Q: This site on the target sets a mixed chemical problem. Lysines and arginines crowd around a short greasy stretch of isoleucines, with a few acids among them, so a binder has to answer charge and cover grease at once. The target is UPF0102 protein COX96_01125, from an unclassified Candidatus Omnitrophota, and the sequence may be one domain of it. The binder is a nanobody. What does it offer at the start?
Target sequence: MTDKKALGKEGEDKAVLYLKNNGYRIIERNFRNKLGEIDVIARHKDCICFVEVRSRQGGSSHGDALESVGPLKQMRLSKLAVSFLKTRDLWGQKARFDVVSVSLSDCIDSVVLIKDAFPVAERYSLQ
Starting nanobody: QVQLVESGGGLVQAGGSLRLSCVVSGSIFSNYEMGWYRQAPGKQRELVAAITSSGSTTYVDSVKGRFTISKDNAKKTVYLQMNSLKPEDTADYFCNLEQIGRIDVDVWGQGTQVTVSS

A: Structures and binding outcomes here are all computed, not measured, so whether any design really binds is unknown. In the starting model, the binder's acids face the target's bases: Glu33 pairs with Lys20, Glu98 and Asp106 with Arg25, and Asp104 with Arg43. Binder Ile100 covers target Ile27 and Arg43, while the second loop (CDR2) runs along target Glu28 and Arg29. This design is the first reference.

Q: Round one changes two acids, Glu33 in the first loop (CDR1) and Asp106 in the third (CDR3). Do E33Y and D106S together render the binder less effective?

A: Yes, less effective, by prediction. Glu33 had a salt bridge with target Lys20, and Asp106 had one with target Arg25. Neither Tyr33 nor Ser106 is placed reliably. Both edits remove a negative charge facing a base, which probably hurts, though the pair can't be split. The reference stays.

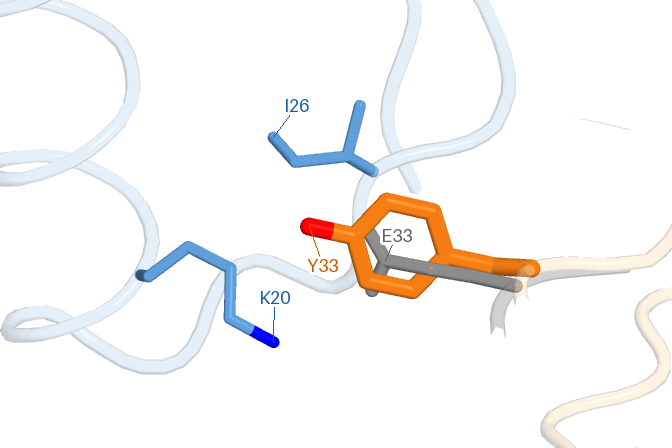
E33Y near target Lys20 and Ile26, with the old side chain in gray, the new one in orange and the target's residues in blue. Throughout, dashed lines are the polar contacts of just the one model drawn; only those that persist from model to model count as bonds in the text.

Q: Ser54 sits in CDR2. If S54R were the only difference from the reference, would binding remain the same?

A: No, the models expect it to decrease. Ser54 hydrogen-bonds to target Glu28. An arginine could in principle pair with that acid, but the model gives no dependable position for it, so the contacts don't explain the loss. The reference is unchanged.

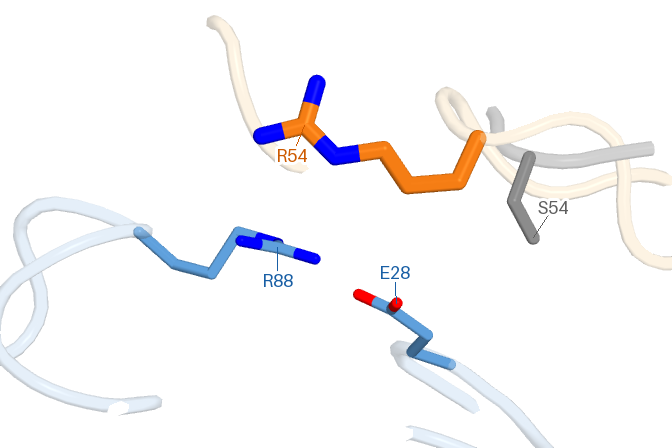
S54R beside target Glu28 and Arg88.

Q: Two residues along the same loop is Ser56. Where does the S56N variant stand relative to the reference?

A: Behind it, in predicted binding. Ser56 lies against target Arg29, and the replacement asparagine has no trustworthy placement. Asn is larger than Ser, so crowding is a possible cause, but no more than that. The reference stays.

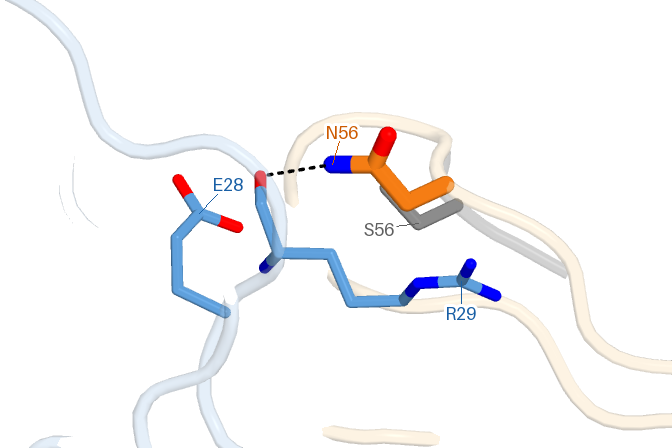
S56N beside target Glu28 and Arg29.

Q: Ser53 is also in CDR2. True or false: S53A would boost the binder's affinity for the target?

A: False; predicted affinity stays level. Ser53 only grazes target Arg88, and Ala53 makes no lasting contact. With so little at stake, losing the hydroxyl plausibly costs little. The edit is not carried forward.

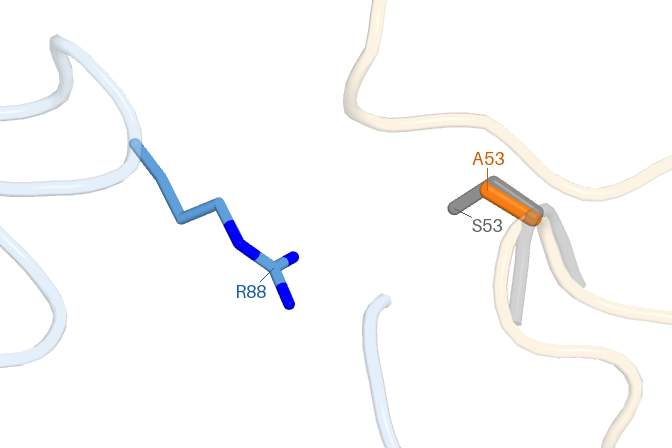
S53A near target Arg88.

Q: The next round returns to Glu33 and adds Asp104, in CDR3. Should E33K with D104T be avoided?

A: Yes, predicted binding drops a long way. Glu33 pairs with target Lys20 and Asp104 with target Arg43; neither new side chain is placed with confidence. Lys33 would set positive against positive, and Thr104 has no charge to offer Arg43. That fits the loss, but the shares of the two edits are unknown. The reference remains.

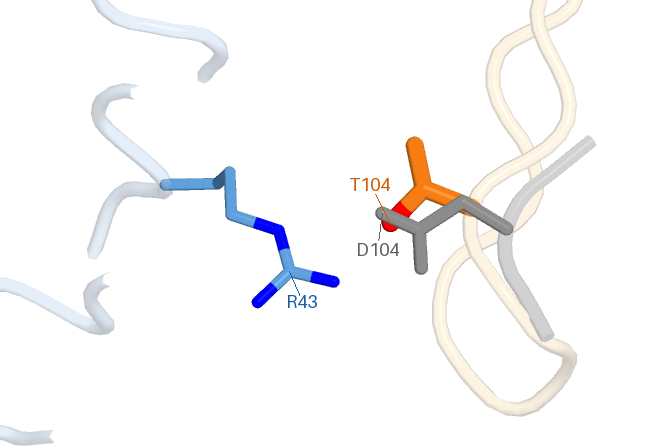
D104T near target Arg43, with the variant laid onto the earlier design's pose.

Q: Now S54R comes back, joined by I100F in CDR3. Does the pair render the binder less effective?

A: No, more effective, according to the predictions, and this design becomes the reference. Arg54 now forms a salt bridge with target Glu28, despite lying near the like-charged Arg88. Phe100 keeps Ile100's contacts with target Ile27 and Arg43 and adds Arg25. Glu33 gains a hydrogen bond to the backbone of Ile26, while Asn31 loses contacts with Ile27 and Arg88. Since S54R alone fell behind, the larger, aromatic Phe100 seems to matter, at least alongside Arg54.

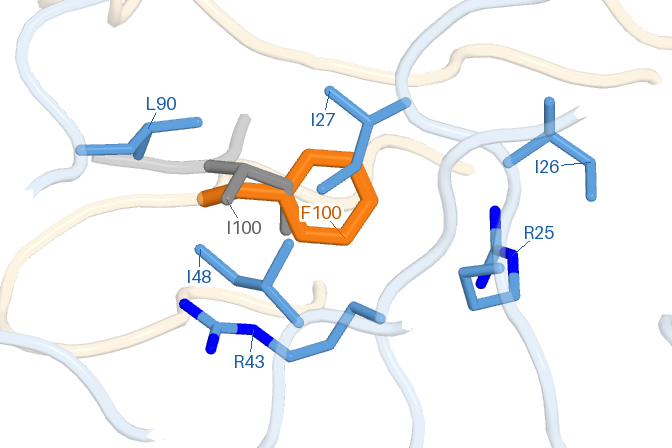
I100F among target Arg25, Ile26, Ile27, Arg43, Ile48 and Leu90.

Q: Suppose F100Y and G101R, neighbors in CDR3, were the only differences from this new reference. Would binding remain the same?

A: No, it would decrease sharply, the models suggest. Phe100 covers target Arg25, Ile27 and Arg43, and Gly101 hydrogen-bonds through its backbone to target Gln93. Neither replacement is placed reliably. Tyr adds a polar hydroxyl and Arg adds bulk and charge; either could be at fault. The reference holds.

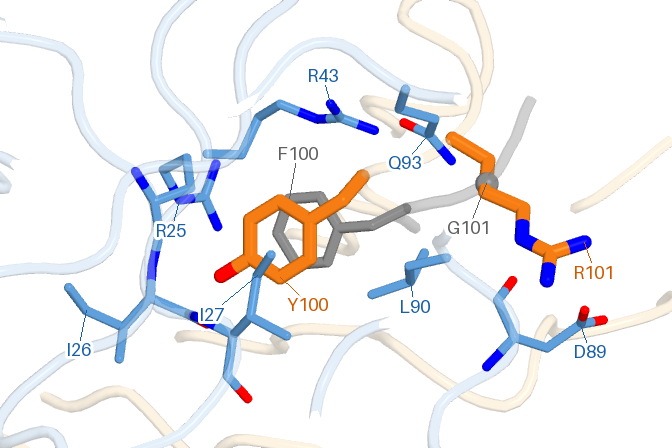
F100Y and G101R near target Arg25, Ile26, Ile27, Arg43, Asp89, Leu90 and Gln93, with the variant laid onto the earlier design's pose.

Q: Thr52 lies at the start of CDR2. Where does T52S stand relative to the reference?

A: Far behind it, in predicted binding. Thr52 rests against target Ile26 and Ile27, whereas Ser52 has no dependable position. Serine lacks threonine's methyl group, so the likely loss is greasy contact with those isoleucines. The reference stays.

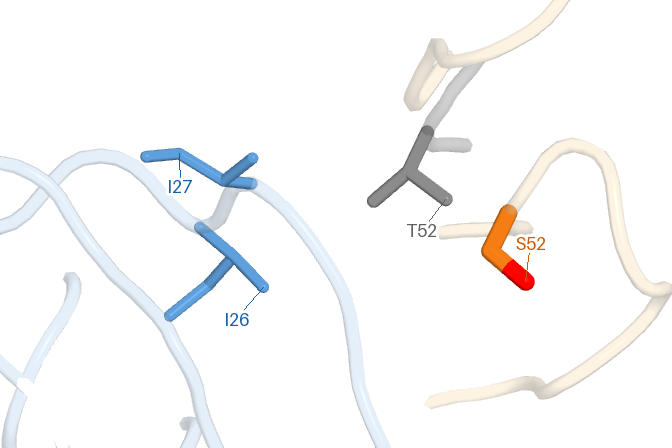
T52S beside target Ile26 and Ile27.

Q: Glu33 again, this time alone. True or false: E33V would boost the binder's affinity?

A: False; predicted affinity goes down, and by a lot. In the reference, Glu33 pairs with target Lys20 and Arg25, hydrogen-bonds to the backbone of Ile26 and touches that residue's side chain. Val33 is not placed confidently. Valine can neither pair with a base nor make that hydrogen bond, which probably accounts for the fall. The reference is kept.

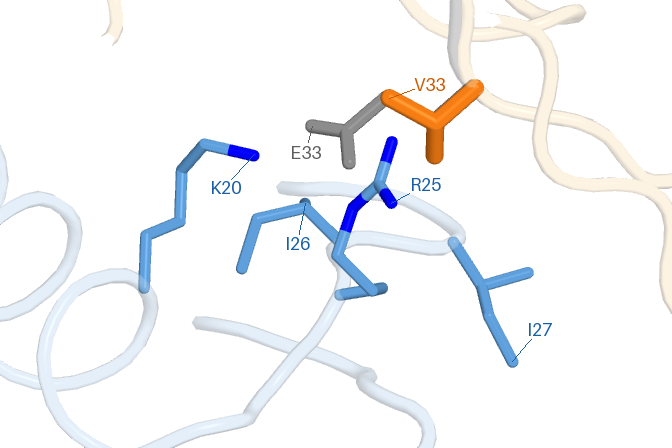
E33V near target Lys20, Arg25, Ile26 and Ile27, with the variant laid onto the earlier design's pose.

Q: Two CDR2 edits come together next, R54E and T57W. Should they be avoided?

A: Yes, binding is predicted to drop heavily. Arg54 pairs with target Glu28, and Thr57 hydrogen-bonds through its backbone to target Arg29. Both new side chains lack a reliable placement. Glu54 would face an acid with an acid, and Trp57 is far bulkier than Thr; the round can't say which matters more. The reference stays.

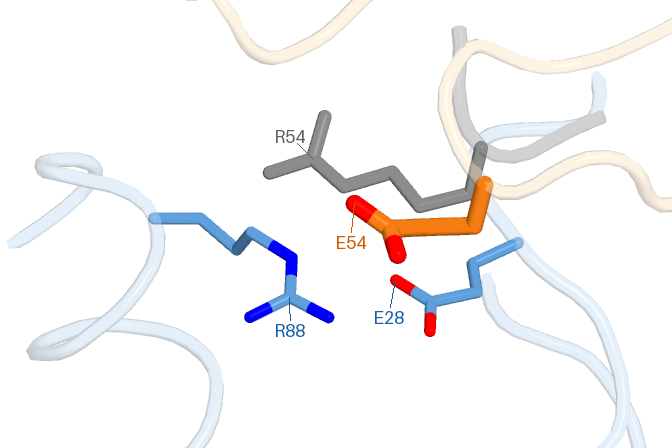
R54E near target Glu28 and Arg88.

Q: Phe29 belongs to CDR1. Does F29S render the binder less effective?

A: No, more effective, by prediction, so Ser29 is carried into the reference. Neither Phe29 nor Ser29 steadily touches the target. The one listed gain is elsewhere: Phe100 now also reaches target Ile26. Any benefit is therefore indirect, and the contacts don't show how it arises.

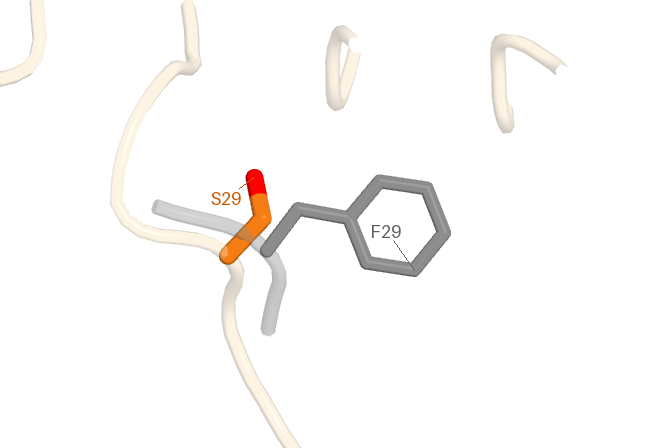
F29S, with no target residue close enough to be drawn.

Q: What about restoring the original serine at position 54? If R54S were the only difference, would binding remain the same?

A: No, it is expected to decrease. Arg54's salt bridge with target Glu28 gives way to a hydrogen bond from Ser54. Asn31 and Ser53 both gain hydrogen bonds to target Arg88, yet the design still falls behind. Losing the charge pair is the likely reason. Arg54 stays in the reference.

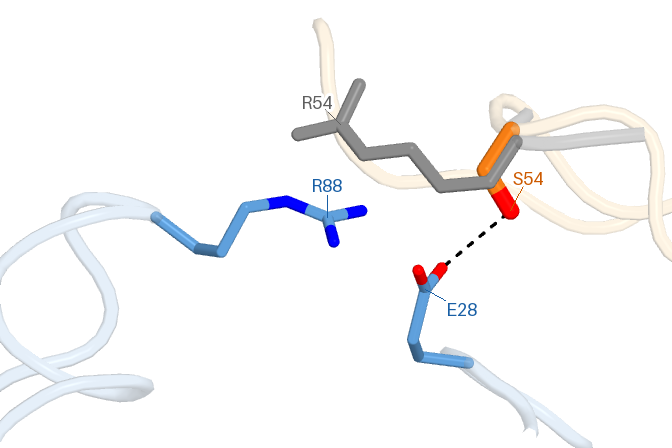
R54S beside target Glu28 and Arg88.

Q: Next, N31V in CDR1 is paired with D104Y in CDR3. Where does this variant stand relative to the reference?

A: Far behind, on the predictions. Asn31 hydrogen-bonds to the backbone of target Arg88 and touches Leu90; Asp104 pairs with target Arg43. Neither Val31 nor Tyr104 is placed with confidence. Each edit removes a polar or charged partner, but this round doesn't separate them. The reference is unchanged.

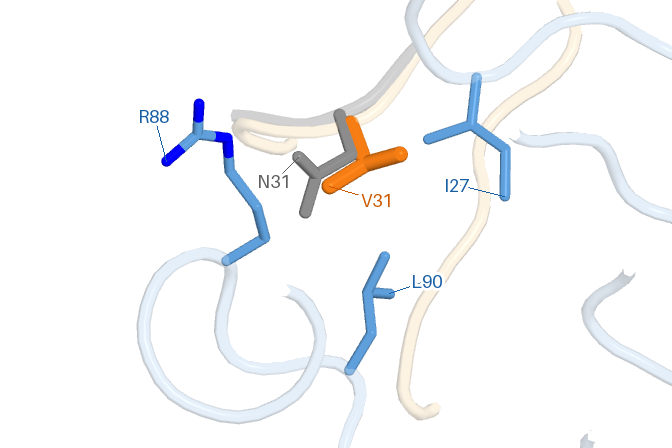
N31V near target Ile27, Arg88 and Leu90, with the variant laid onto the earlier design's pose.

Q: Then take one of them alone. True or false: D104Y would boost affinity?

A: False; predicted affinity goes down, again by a wide margin. Asp104's salt bridge with target Arg43 has no counterpart in Tyr104, which lacks a settled position. Tyrosine carries no negative charge to meet the arginine, a likely cause. This edit is damaging by itself, so N31V's own effect stays open. The reference stands.

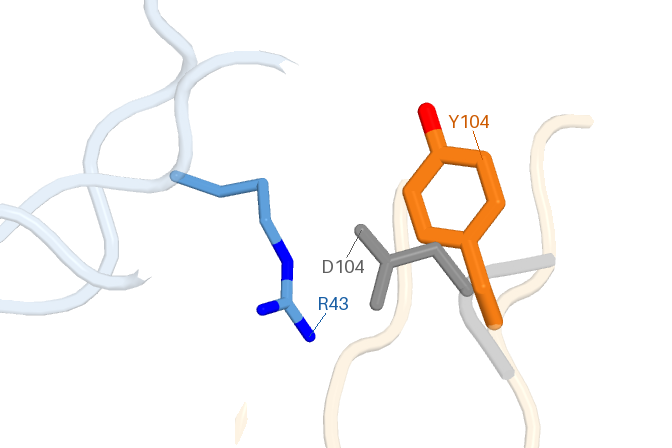
D104Y near target Arg43, with the variant laid onto the earlier design's pose.

Q: Should F100K, in CDR3, be avoided?

A: Yes, the models show binding dropping steeply. Phe100 covers target Ile26 and Ile27 and lies against Arg25 and Arg43. Lys100 has no reliable placement. It would bring a positive charge to a spot flanked by two arginines, which probably repels. Phe100 remains in the reference.

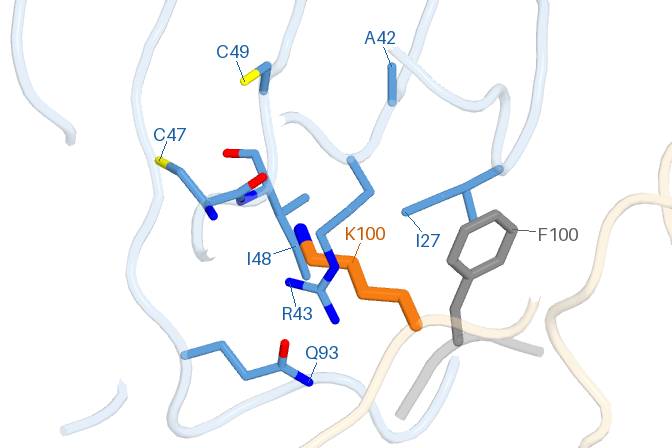
F100K near target Ile27, Ala42, Arg43, Cys47, Ile48, Cys49 and Gln93, with the variant laid onto the earlier design's pose.

Q: The other long base is tried at the same place, with a change in CDR1: Y32V and F100R. Does this pair render the binder less effective?

A: Yes, far less effective, by prediction. Tyr32 makes only glancing contact with target Ile26 and Ile27, while Phe100 covers both. Neither new side chain is confidently placed. Arg100 would raise the same charge problem as lysine, though Y32V may contribute too. The reference is kept.

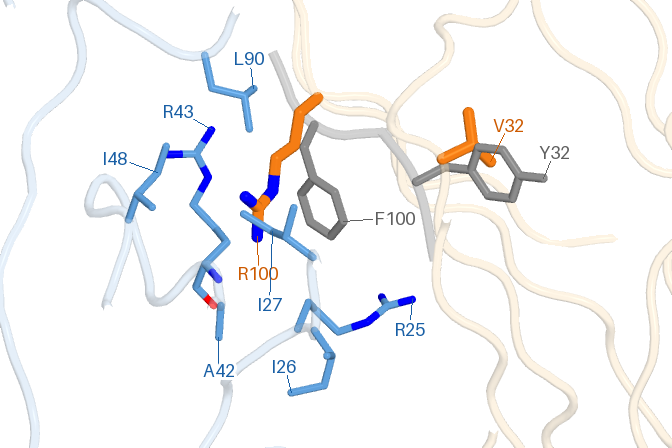
Y32V and F100R near target Arg25, Ile26, Ile27, Ala42, Arg43, Ile48 and Leu90, with the variant laid onto the earlier design's pose.

Q: And N31Q with A50Q, the latter just ahead of CDR2's tip? If these were the only differences, would binding remain the same?

A: No, a large decrease is predicted. Gln50 gains a hydrogen bond to target Lys20, where Ala50 had barely any contact, but Gln31 loses Asn31's contacts with Arg88 and Leu90. The whole binder also sits differently on the target. Added size at both positions may force that shift; which edit drives it is unknown. The reference stays.

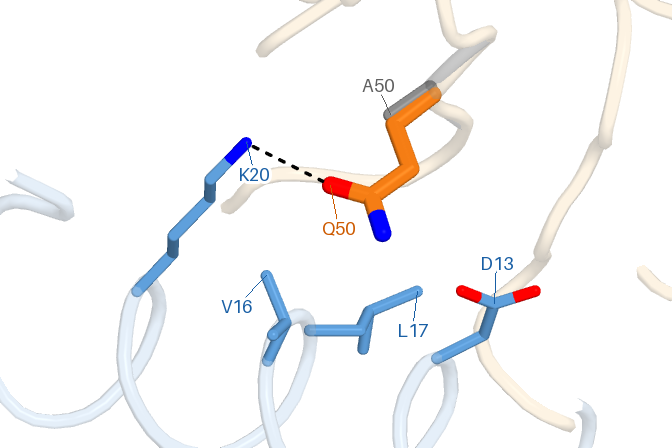
A50Q near target Asp13, Val16, Leu17 and Lys20, with the old binder laid onto the new pose.

Q: Which design is best overall, then?

A: The one carrying S54R, I100F and F29S. It is predicted to bind far better than the start, with moderate confidence in its modelled interface.
Final nanobody: QVQLVESGGGLVQAGGSLRLSCVVSGSISSNYEMGWYRQAPGKQRELVAAITSRGSTTYVDSVKGRFTISKDNAKKTVYLQMNSLKPEDTADYFCNLEQFGRIDVDVWGQGTQVTVSS

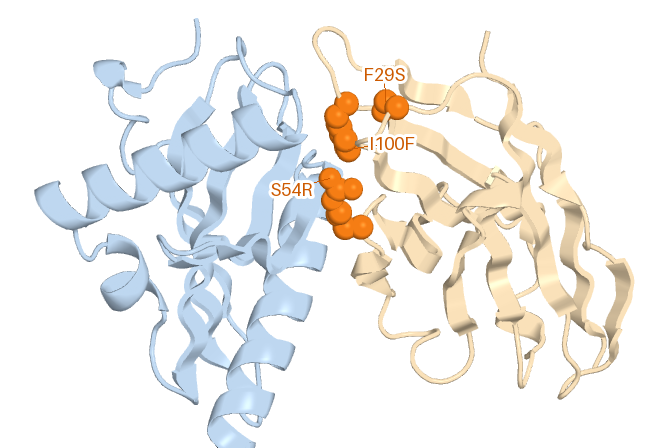
The whole final complex, with the target in pale blue, the binder in pale orange and the side chains that differ from the start as orange spheres.

Q: So what does this target want from a binder?

A: The predictions favor acids facing its bases. Glu33 answers Lys20 and Arg25, and every replacement tried there lost, though only valine was tested alone. Asp104 answers Arg43, and tyrosine alone was enough to undo it. Glu98 also pairs with Arg25 but was never varied. At position 100 they favor a large, purely greasy aromatic over the isoleucines: Phe did well alongside Arg54, lysine alone failed badly, and Tyr and Arg failed in company with other edits. Thr52 should keep its methyl group.

Position 54 depends on context. Arginine facing Glu28 lost beside Ile100 but is favored beside Phe100, where serine is weaker; glutamate failed there together with T57W. Ser56 is best left small, on the evidence of one edit. Asn31 looks worth keeping, though it was only changed in pairs, and Ser53 tolerates alanine. Ser29 helps without touching the target, for reasons the contacts leave open. Above all, avoid placing positive charge near Lys20, Arg25 or Arg43, or giving up the acids that meet them.